Client: The target is a DUF6978 family protein from Parasutterella, possibly just one domain of it.

Its sequence is: MNGLEQGLADYLLNLPKHCEEKNLAEFPSTGGKVELDLFSNDRREKFILTISQKNVVLYYTFQTRARNCYVLARLDYGAPHLNPDGTRIGSPHLHIYREEYGDRYAIELPKEIFSKKENPIQTFQDFLNFCKVVGTLPFEYGFVFNPEQ

My starting design, a 68-residue minibinder, is: MYHINFVFNLDETIFRVVLPSGQRILVFATERGDRLTLRFRDDATGEPVDVSDADARALHQAIRRFLQ

Predicted structure:
């Protein structure tokens, strides 16, 4: 196999992951990208969490990779996706690693996991939970509020 | 004006806030059905703090909107 065996991919997806980075990161603006390194508890596995936004507002991508190259999970807003088996999935959608397809297979967001799909920030929180990211991240989303404006 | 940062944490719903006064606080939010409860702590010390009724109402509105 040129990729991960499915059992290993599933194990890695569900392995608790934490971030040691102390520098605060913020959600990327249009055209921006942020990457954070994550580690397993025993530090034997390294993961890369990526947040990017295309040049179109709200076209986010959230991604967790294992071992520098294997996309375990990716959540995309924007264009619909055509799966290798011919099924079509709209936006947003979730790619989960499959031995046969790598990261090319997408499903609709499971409602029991991603209950607020129109809110990308809350959906990012759900994506973190889906990937078993634990603890407090040095990752914040800032906004301004003016009452009665 | 309120500057609010949503903190990504798996165990709690947390916001770091700069009040119009310049005071920095942490806000912990709990949702039970349609009810939103906020608890306030000083950002530097972590100790519970009181906020004005106006600040509490503004933060309830802002955070409820954000969490929808």

Where does it sit?

Consultant: The binder's first strand pairs through backbone hydrogen bonds with the target strand running from E140 to F145. The loop that follows lies against the target's helix around Q125 and its loop around T136, while the binder's helix reaches the target's F145, N119 and K116. Every structure and outcome I describe is computed, and none comes from a binding measurement.

Client: Take Y2I with A62S. In the binder, strand residue Y2 makes a backbone hydrogen bond to the target's F145 and rests on F145 and P147. Helix residue A62 also touches F145.

Consultant: Predicted binding is essentially unchanged, so the starting sequence remains the working design. I2 keeps the backbone bond but gives up the ring's packing. S62 still touches F145, and the binder's A58 now does too. The strand pairing may matter more here than the tyrosine ring.

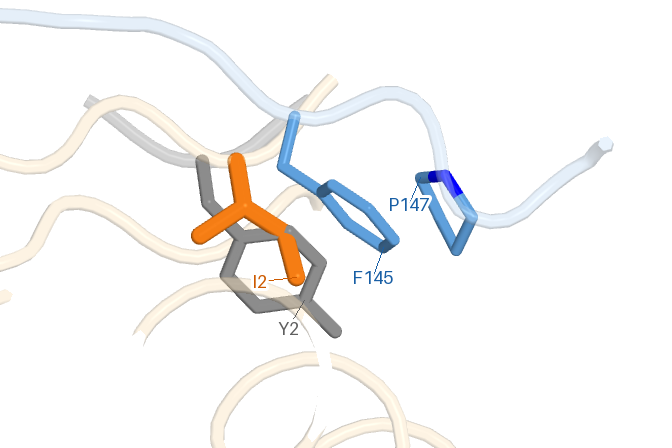
Y2I near the target's F145 and P147, with the old side chain in gray, the new one in orange and target residues in blue. Each close-up shows one of several predicted models, with close polar atoms joined by dashes; only those that persist from model to model count as bonds in the text.

Client: What about F8V with A62I? The binder's loop residue F8 nestles among the target's F27, I121, F124, F139, E140 and Y141, and its backbone bonds to L137. A62 lies against F145.

Consultant: That gives a large predicted loss, and the binder has no reliable placement. Valine is probably too small to fill the mostly aromatic pocket around F8, although the bulkier I62 could contribute too.

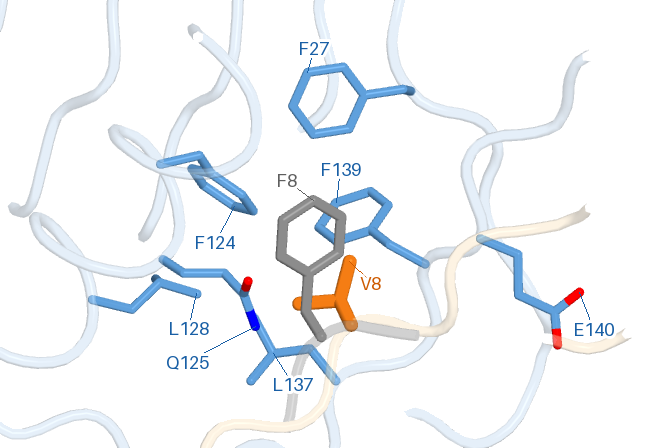
F8V with the target's F27, F124, L128, L137 and F139.

Client: And F6Y with N9D? On the binder's strand, F6 leans on the target's I121 and pairs with the Y141 backbone. In its loop, N9 hydrogen-bonds to T136 and, through the backbone, to Q125.

Consultant: The modelled interaction gets stronger, and this mutant becomes the working design. Y6 keeps the old contacts and adds a hydrogen bond to Q125, while D9 keeps its bonds and also packs against T136. Tyrosine plausibly suits a spot where a greasy surface meets a polar side chain, but the two changes share the credit.

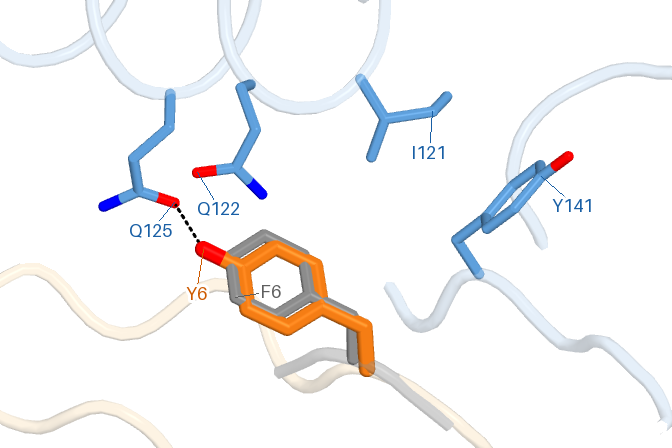
F6Y beside the target's I121, Q122, Q125 and Y141.

Client: Suppose that design takes F8L and A58I. F8 occupies its aromatic pocket, and A58, on the binder's helix, only grazes the target's F145 and P147.

Consultant: Predicted affinity falls sharply, with no trustworthy pose. Leucine is hydrophobic but lacks a broad, flat ring. Both mutants that replace F8 fare badly, which suggests the pocket needs that ring, though each carries a second change.

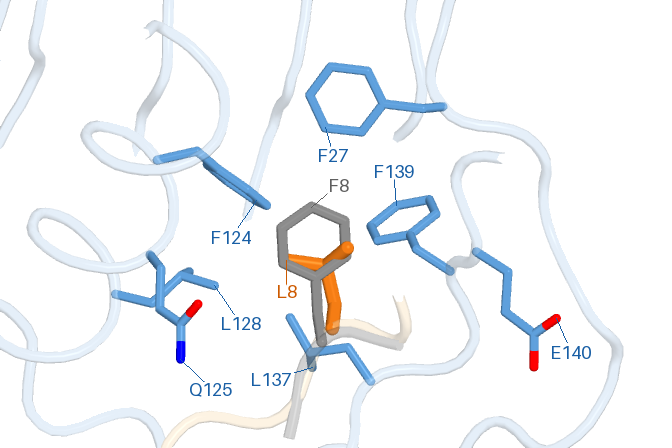
F8L with the target's F27, F124, L128, L137 and F139.

Client: How about A62S with L67F, both on the binder's helix? A62 touches the target's F145, and L67 bonds through its backbone to K116.

Consultant: Predicted binding is reduced. Both contacts survive and the binder's A58 packs on F145, so the contacts don't explain the drop. A62S was tolerated alongside Y2I, which casts suspicion on F67 without proving it responsible.

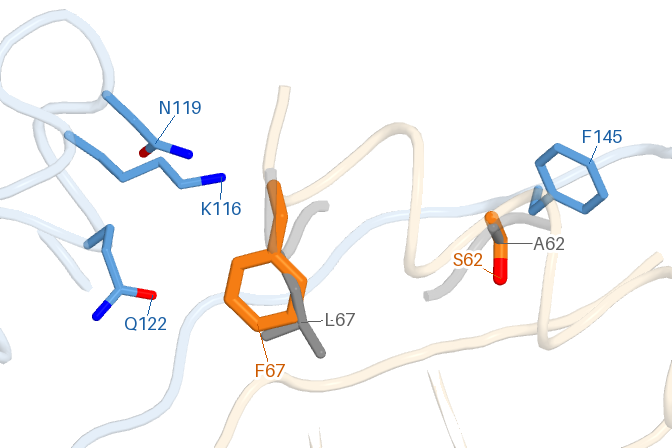
L67F and A62S with the target's K116, N119, Q122 and F145.

Client: What does M1L do? M1, at the binder's tip, rests on the target's V144 and N146.

Consultant: Predicted affinity holds about level, and the working design keeps M1. Leucine touches the same residues, so a similarly sized hydrophobic side chain seems to serve equally well.

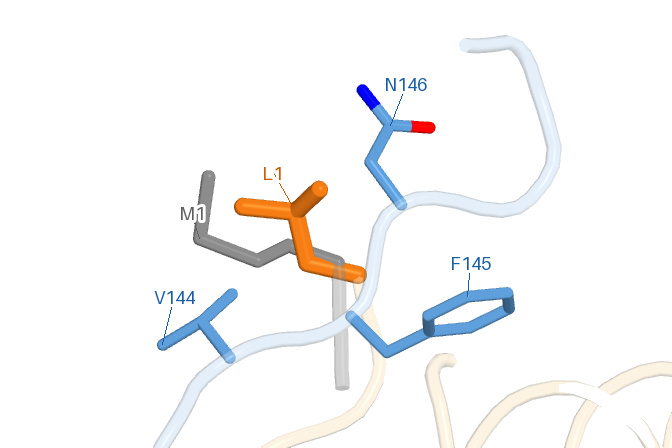
M1L next to the target's V144, F145 and N146.

Client: Consider Y6F with F15T. The binder's Y6 touches the target's I121 and bonds to Q125 and the Y141 backbone. F15, on the binder's second strand, lies against F143.

Consultant: This is a predicted loss. F6 keeps the backbone pairing, but it merely touches Q125 and no longer packs on I121. T15 makes no lasting contact with the target. Losing the hydroxyl, the aromatic cover over F143, or both could account for it.

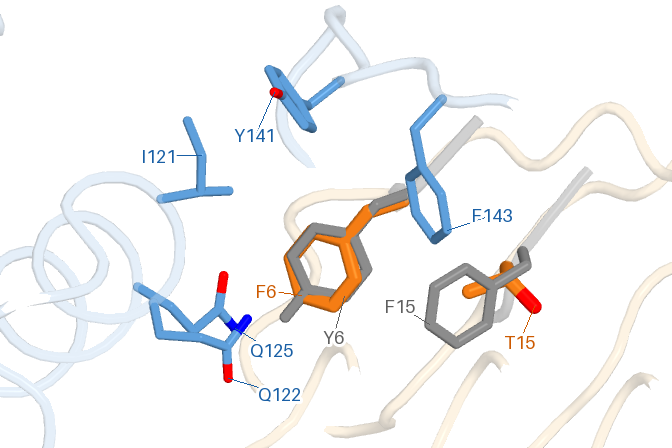
Y6F and F15T with the target's I121, Q125, Y141 and F143.

Client: And A62R with L67F? The binder's A62 sits against the target's F145, and the L67 backbone bonds to K116.

Consultant: The modelled interaction gets much weaker, and no dependable complex emerges. This is a steeper drop than L67F gave with S62, so arginine likely adds harm. A long, charged side chain may fit poorly where alanine tucks against an aromatic ring.

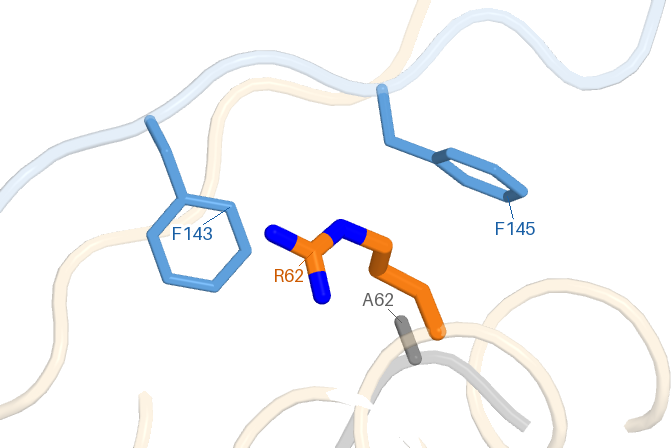
A62R near the target's F143 and F145.

Client: What about R16Y alone? R16, on the binder's second strand, forms a salt bridge with the target's E140.

Consultant: Predicted affinity falls. Tyrosine only brushes E140, and the binder's N5 and V7 also lose their hydrogen bond and packing, respectively, with that glutamate. The positive charge appears to pair with E140 and perhaps holds it where the neighbouring strand can reach it.

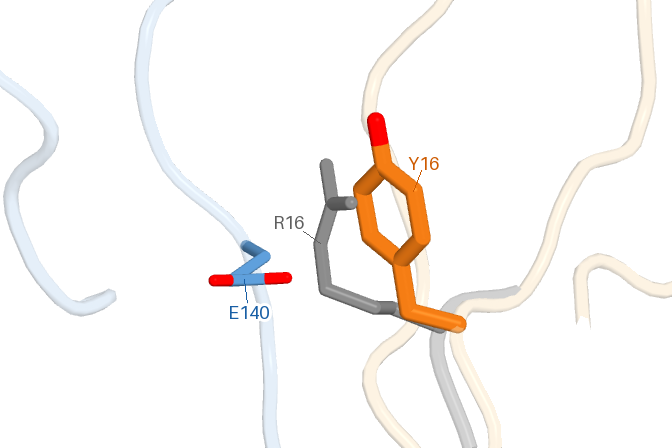
R16Y beside the target's E140.

Client: Take D9N with R65E. The binder's D9 bonds to the target's Q125 and T136 and packs against T136. R65, on the binder's helix, makes only glancing contact with F145.

Consultant: Predicted binding is reduced. N9 retains the contacts of D9, and E65 is as peripheral as the arginine, though the binder's L10 slips off the target's V133. These small shifts offer little explanation. Both changes alter charge, and I can't separate their effects.

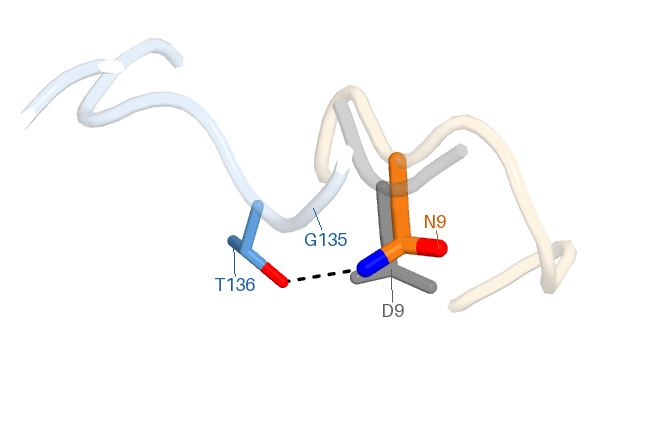
D9N near the target's G135 and T136.

Client: And D9V by itself, replacing the binder's aspartate that lies on the target's T136 and bonds to both it and Q125?

Consultant: There is no clear predicted gain or loss, so D9 stays. V9 keeps only the backbone bond to Q125, and the binder's L10 loses its contact with V133 and its backbone bond to G135. Apparently neither a negative charge at position 9 nor its bond to T136 is essential.

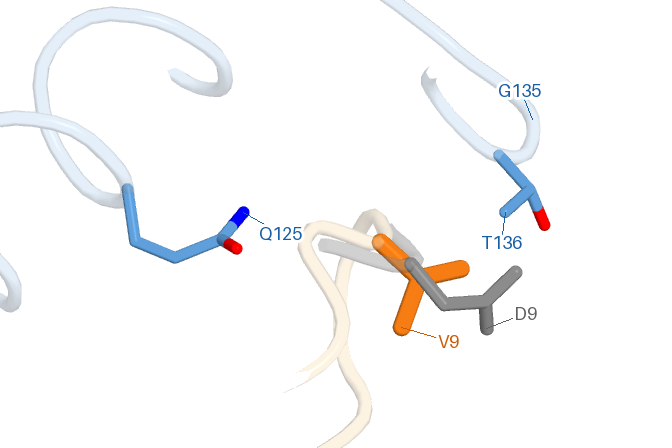
D9V with the target's Q125, G135 and T136.

Client: How does Y6L with D9S fare? The binder's Y6 meets the target's I121, Q125 and Y141, and D9 meets Q125 and T136.

Consultant: It brings a large predicted loss. L6 keeps only its backbone pairing with Y141, and S9 only its backbone bond to Q125. The binder's N5 loses its hydrogen bond to E140 while gaining contact with G142, and L10 loses its bond to G135. Since valine was tolerated at position 9, I suspect mainly the missing tyrosine, whose ring and hydroxyl span I121 and Q125.

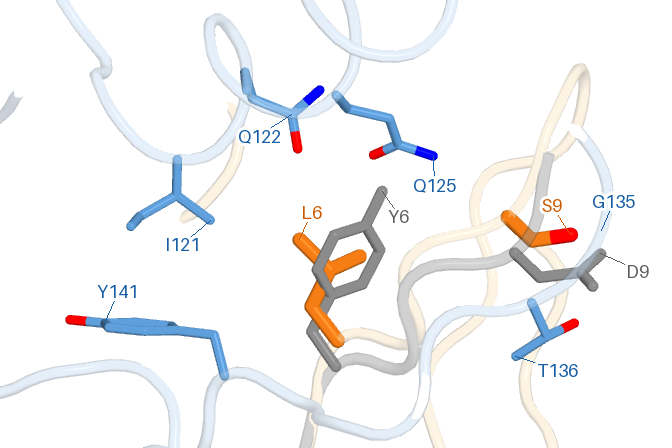
Y6L and D9S with the target's I121, Q125, T136 and Y141.

Client: What about L10M? In the binder's loop, L10 rests on the target's L128, V133 and V134, with a backbone bond to G135.

Consultant: Predicted binding is improved, and M10 joins Y6 and D9 in the working design. Methionine touches the same residues and keeps the backbone bond, so no new contact explains the gain. Its flexible, unbranched side chain may simply settle better onto this hydrophobic patch.

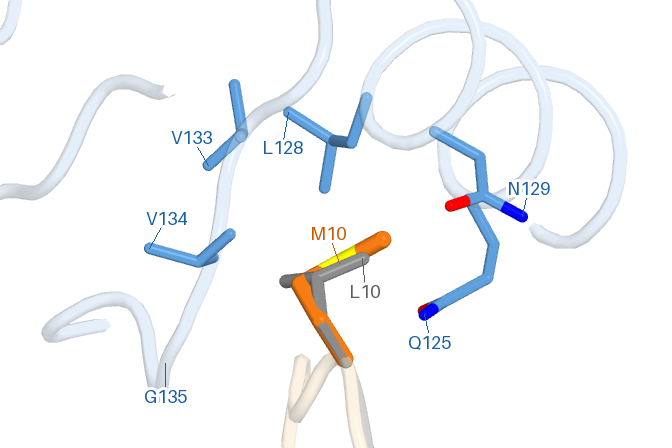
L10M among the target's L128, N129, V133, V134 and G135.

Client: Suppose that design takes N5R with V18E. The binder's N5, on its first strand, touches the target's E140. V18, on its second strand, has no regular contact with the target.

Consultant: Predicted affinity falls steeply, leaving no credible pose. Arginine near E140 might look attractive, but it could crowd the binder's R16, and glutamate at position 18 could disturb the binder's own fold. Either explanation is a guess.

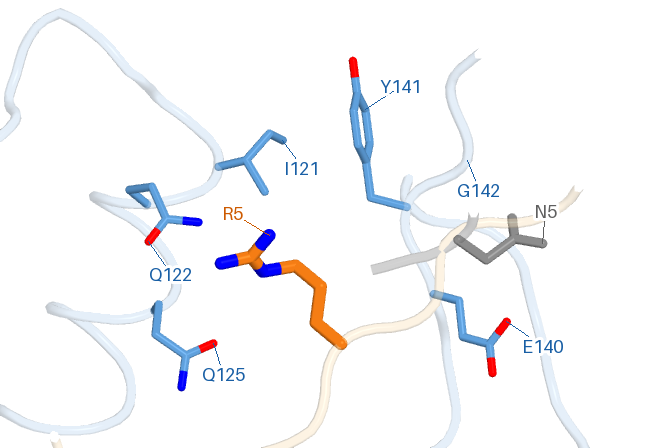
N5R, overlaid on the earlier design's pose, with the target's E140, Y141 and G142.

Client: And I4Y with R16H? The binder's I4 pairs with the backbone of the target's F143 and packs against it, while R16 makes the salt bridge to E140.

Consultant: The modelled interaction gets far weaker, and the binder's position becomes uncertain. Histidine is shorter and mostly uncharged, so it probably cannot maintain the salt bridge, consistent with R16Y. Tyrosine may also be too bulky at position 4.

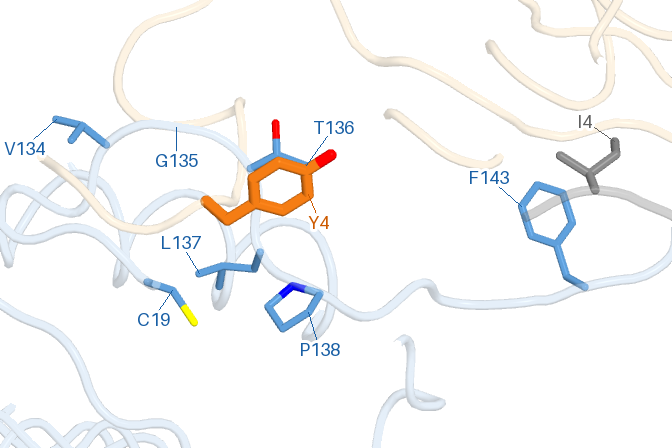
I4Y, overlaid on the earlier design's pose, with the target's T136, L137, P138 and F143.

Client: What about M1K with Y2V? The binder's M1 touches the target's V144, and Y2 pairs with the F145 backbone while resting on F145 and P147.

Consultant: Predicted binding is greatly reduced, with no convincing docked arrangement. Leucine at position 1 and isoleucine at position 2 were tolerated in separate mutants. Adding a charge while shrinking the neighbouring side chain may strip too much hydrophobic contact from this end, but neither change is isolated.

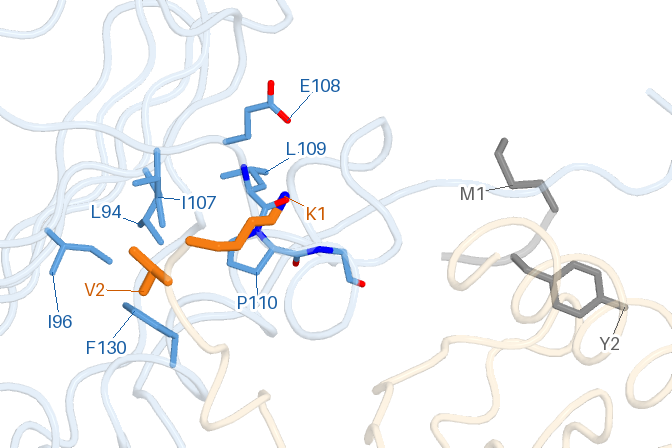
Y2V and M1K, overlaid on the earlier design's pose, with the target's L94, I96, L109 and F130.

Client: Which design comes out best overall?

Consultant: The one carrying F6Y, N9D and L10M. It shows a large predicted gain over the start, and its interface is modelled with confidence.

Its sequence is: MYHINYVFDMDETIFRVVLPSGQRILVFATERGDRLTLRFRDDATGEPVDVSDADARALHQAIRRFLQ

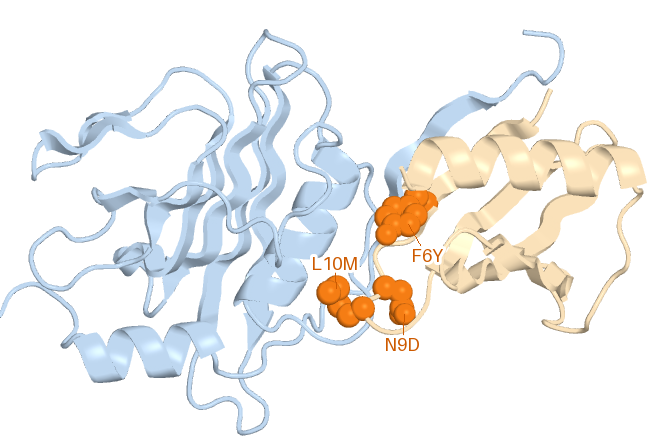
The whole final complex, with the target in pale blue, the binder in pale orange and the side chains that differ from the start as orange spheres.

Client: So what does this target want from a binder?

Consultant: The predictions favor a strand whose positions 2, 4 and 6 pair with the backbone of the target's F145, F143 and Y141. Along that strand and the following loop, they favor tyrosine at 6 to reach I121 and Q125, phenylalanine at 8 for the aromatic pocket, and methionine at 10 for the patch formed by L128, V133 and V134. Arginine at 16 supplies the charge opposite E140. The binder's F15 and F66 cover F143, though F15 was changed only in a pair and F66 never.

Position 9 accepts aspartate or valine, position 1 methionine or leucine, and position 62 seems best kept small. The predictions argue against removing the salt bridge and, less certainly because those changes came in pairs, against replacing the rings at 6 and 8 with aliphatic side chains, enlarging 4 or 67, or adding charge at 1, 5, 18 or 62.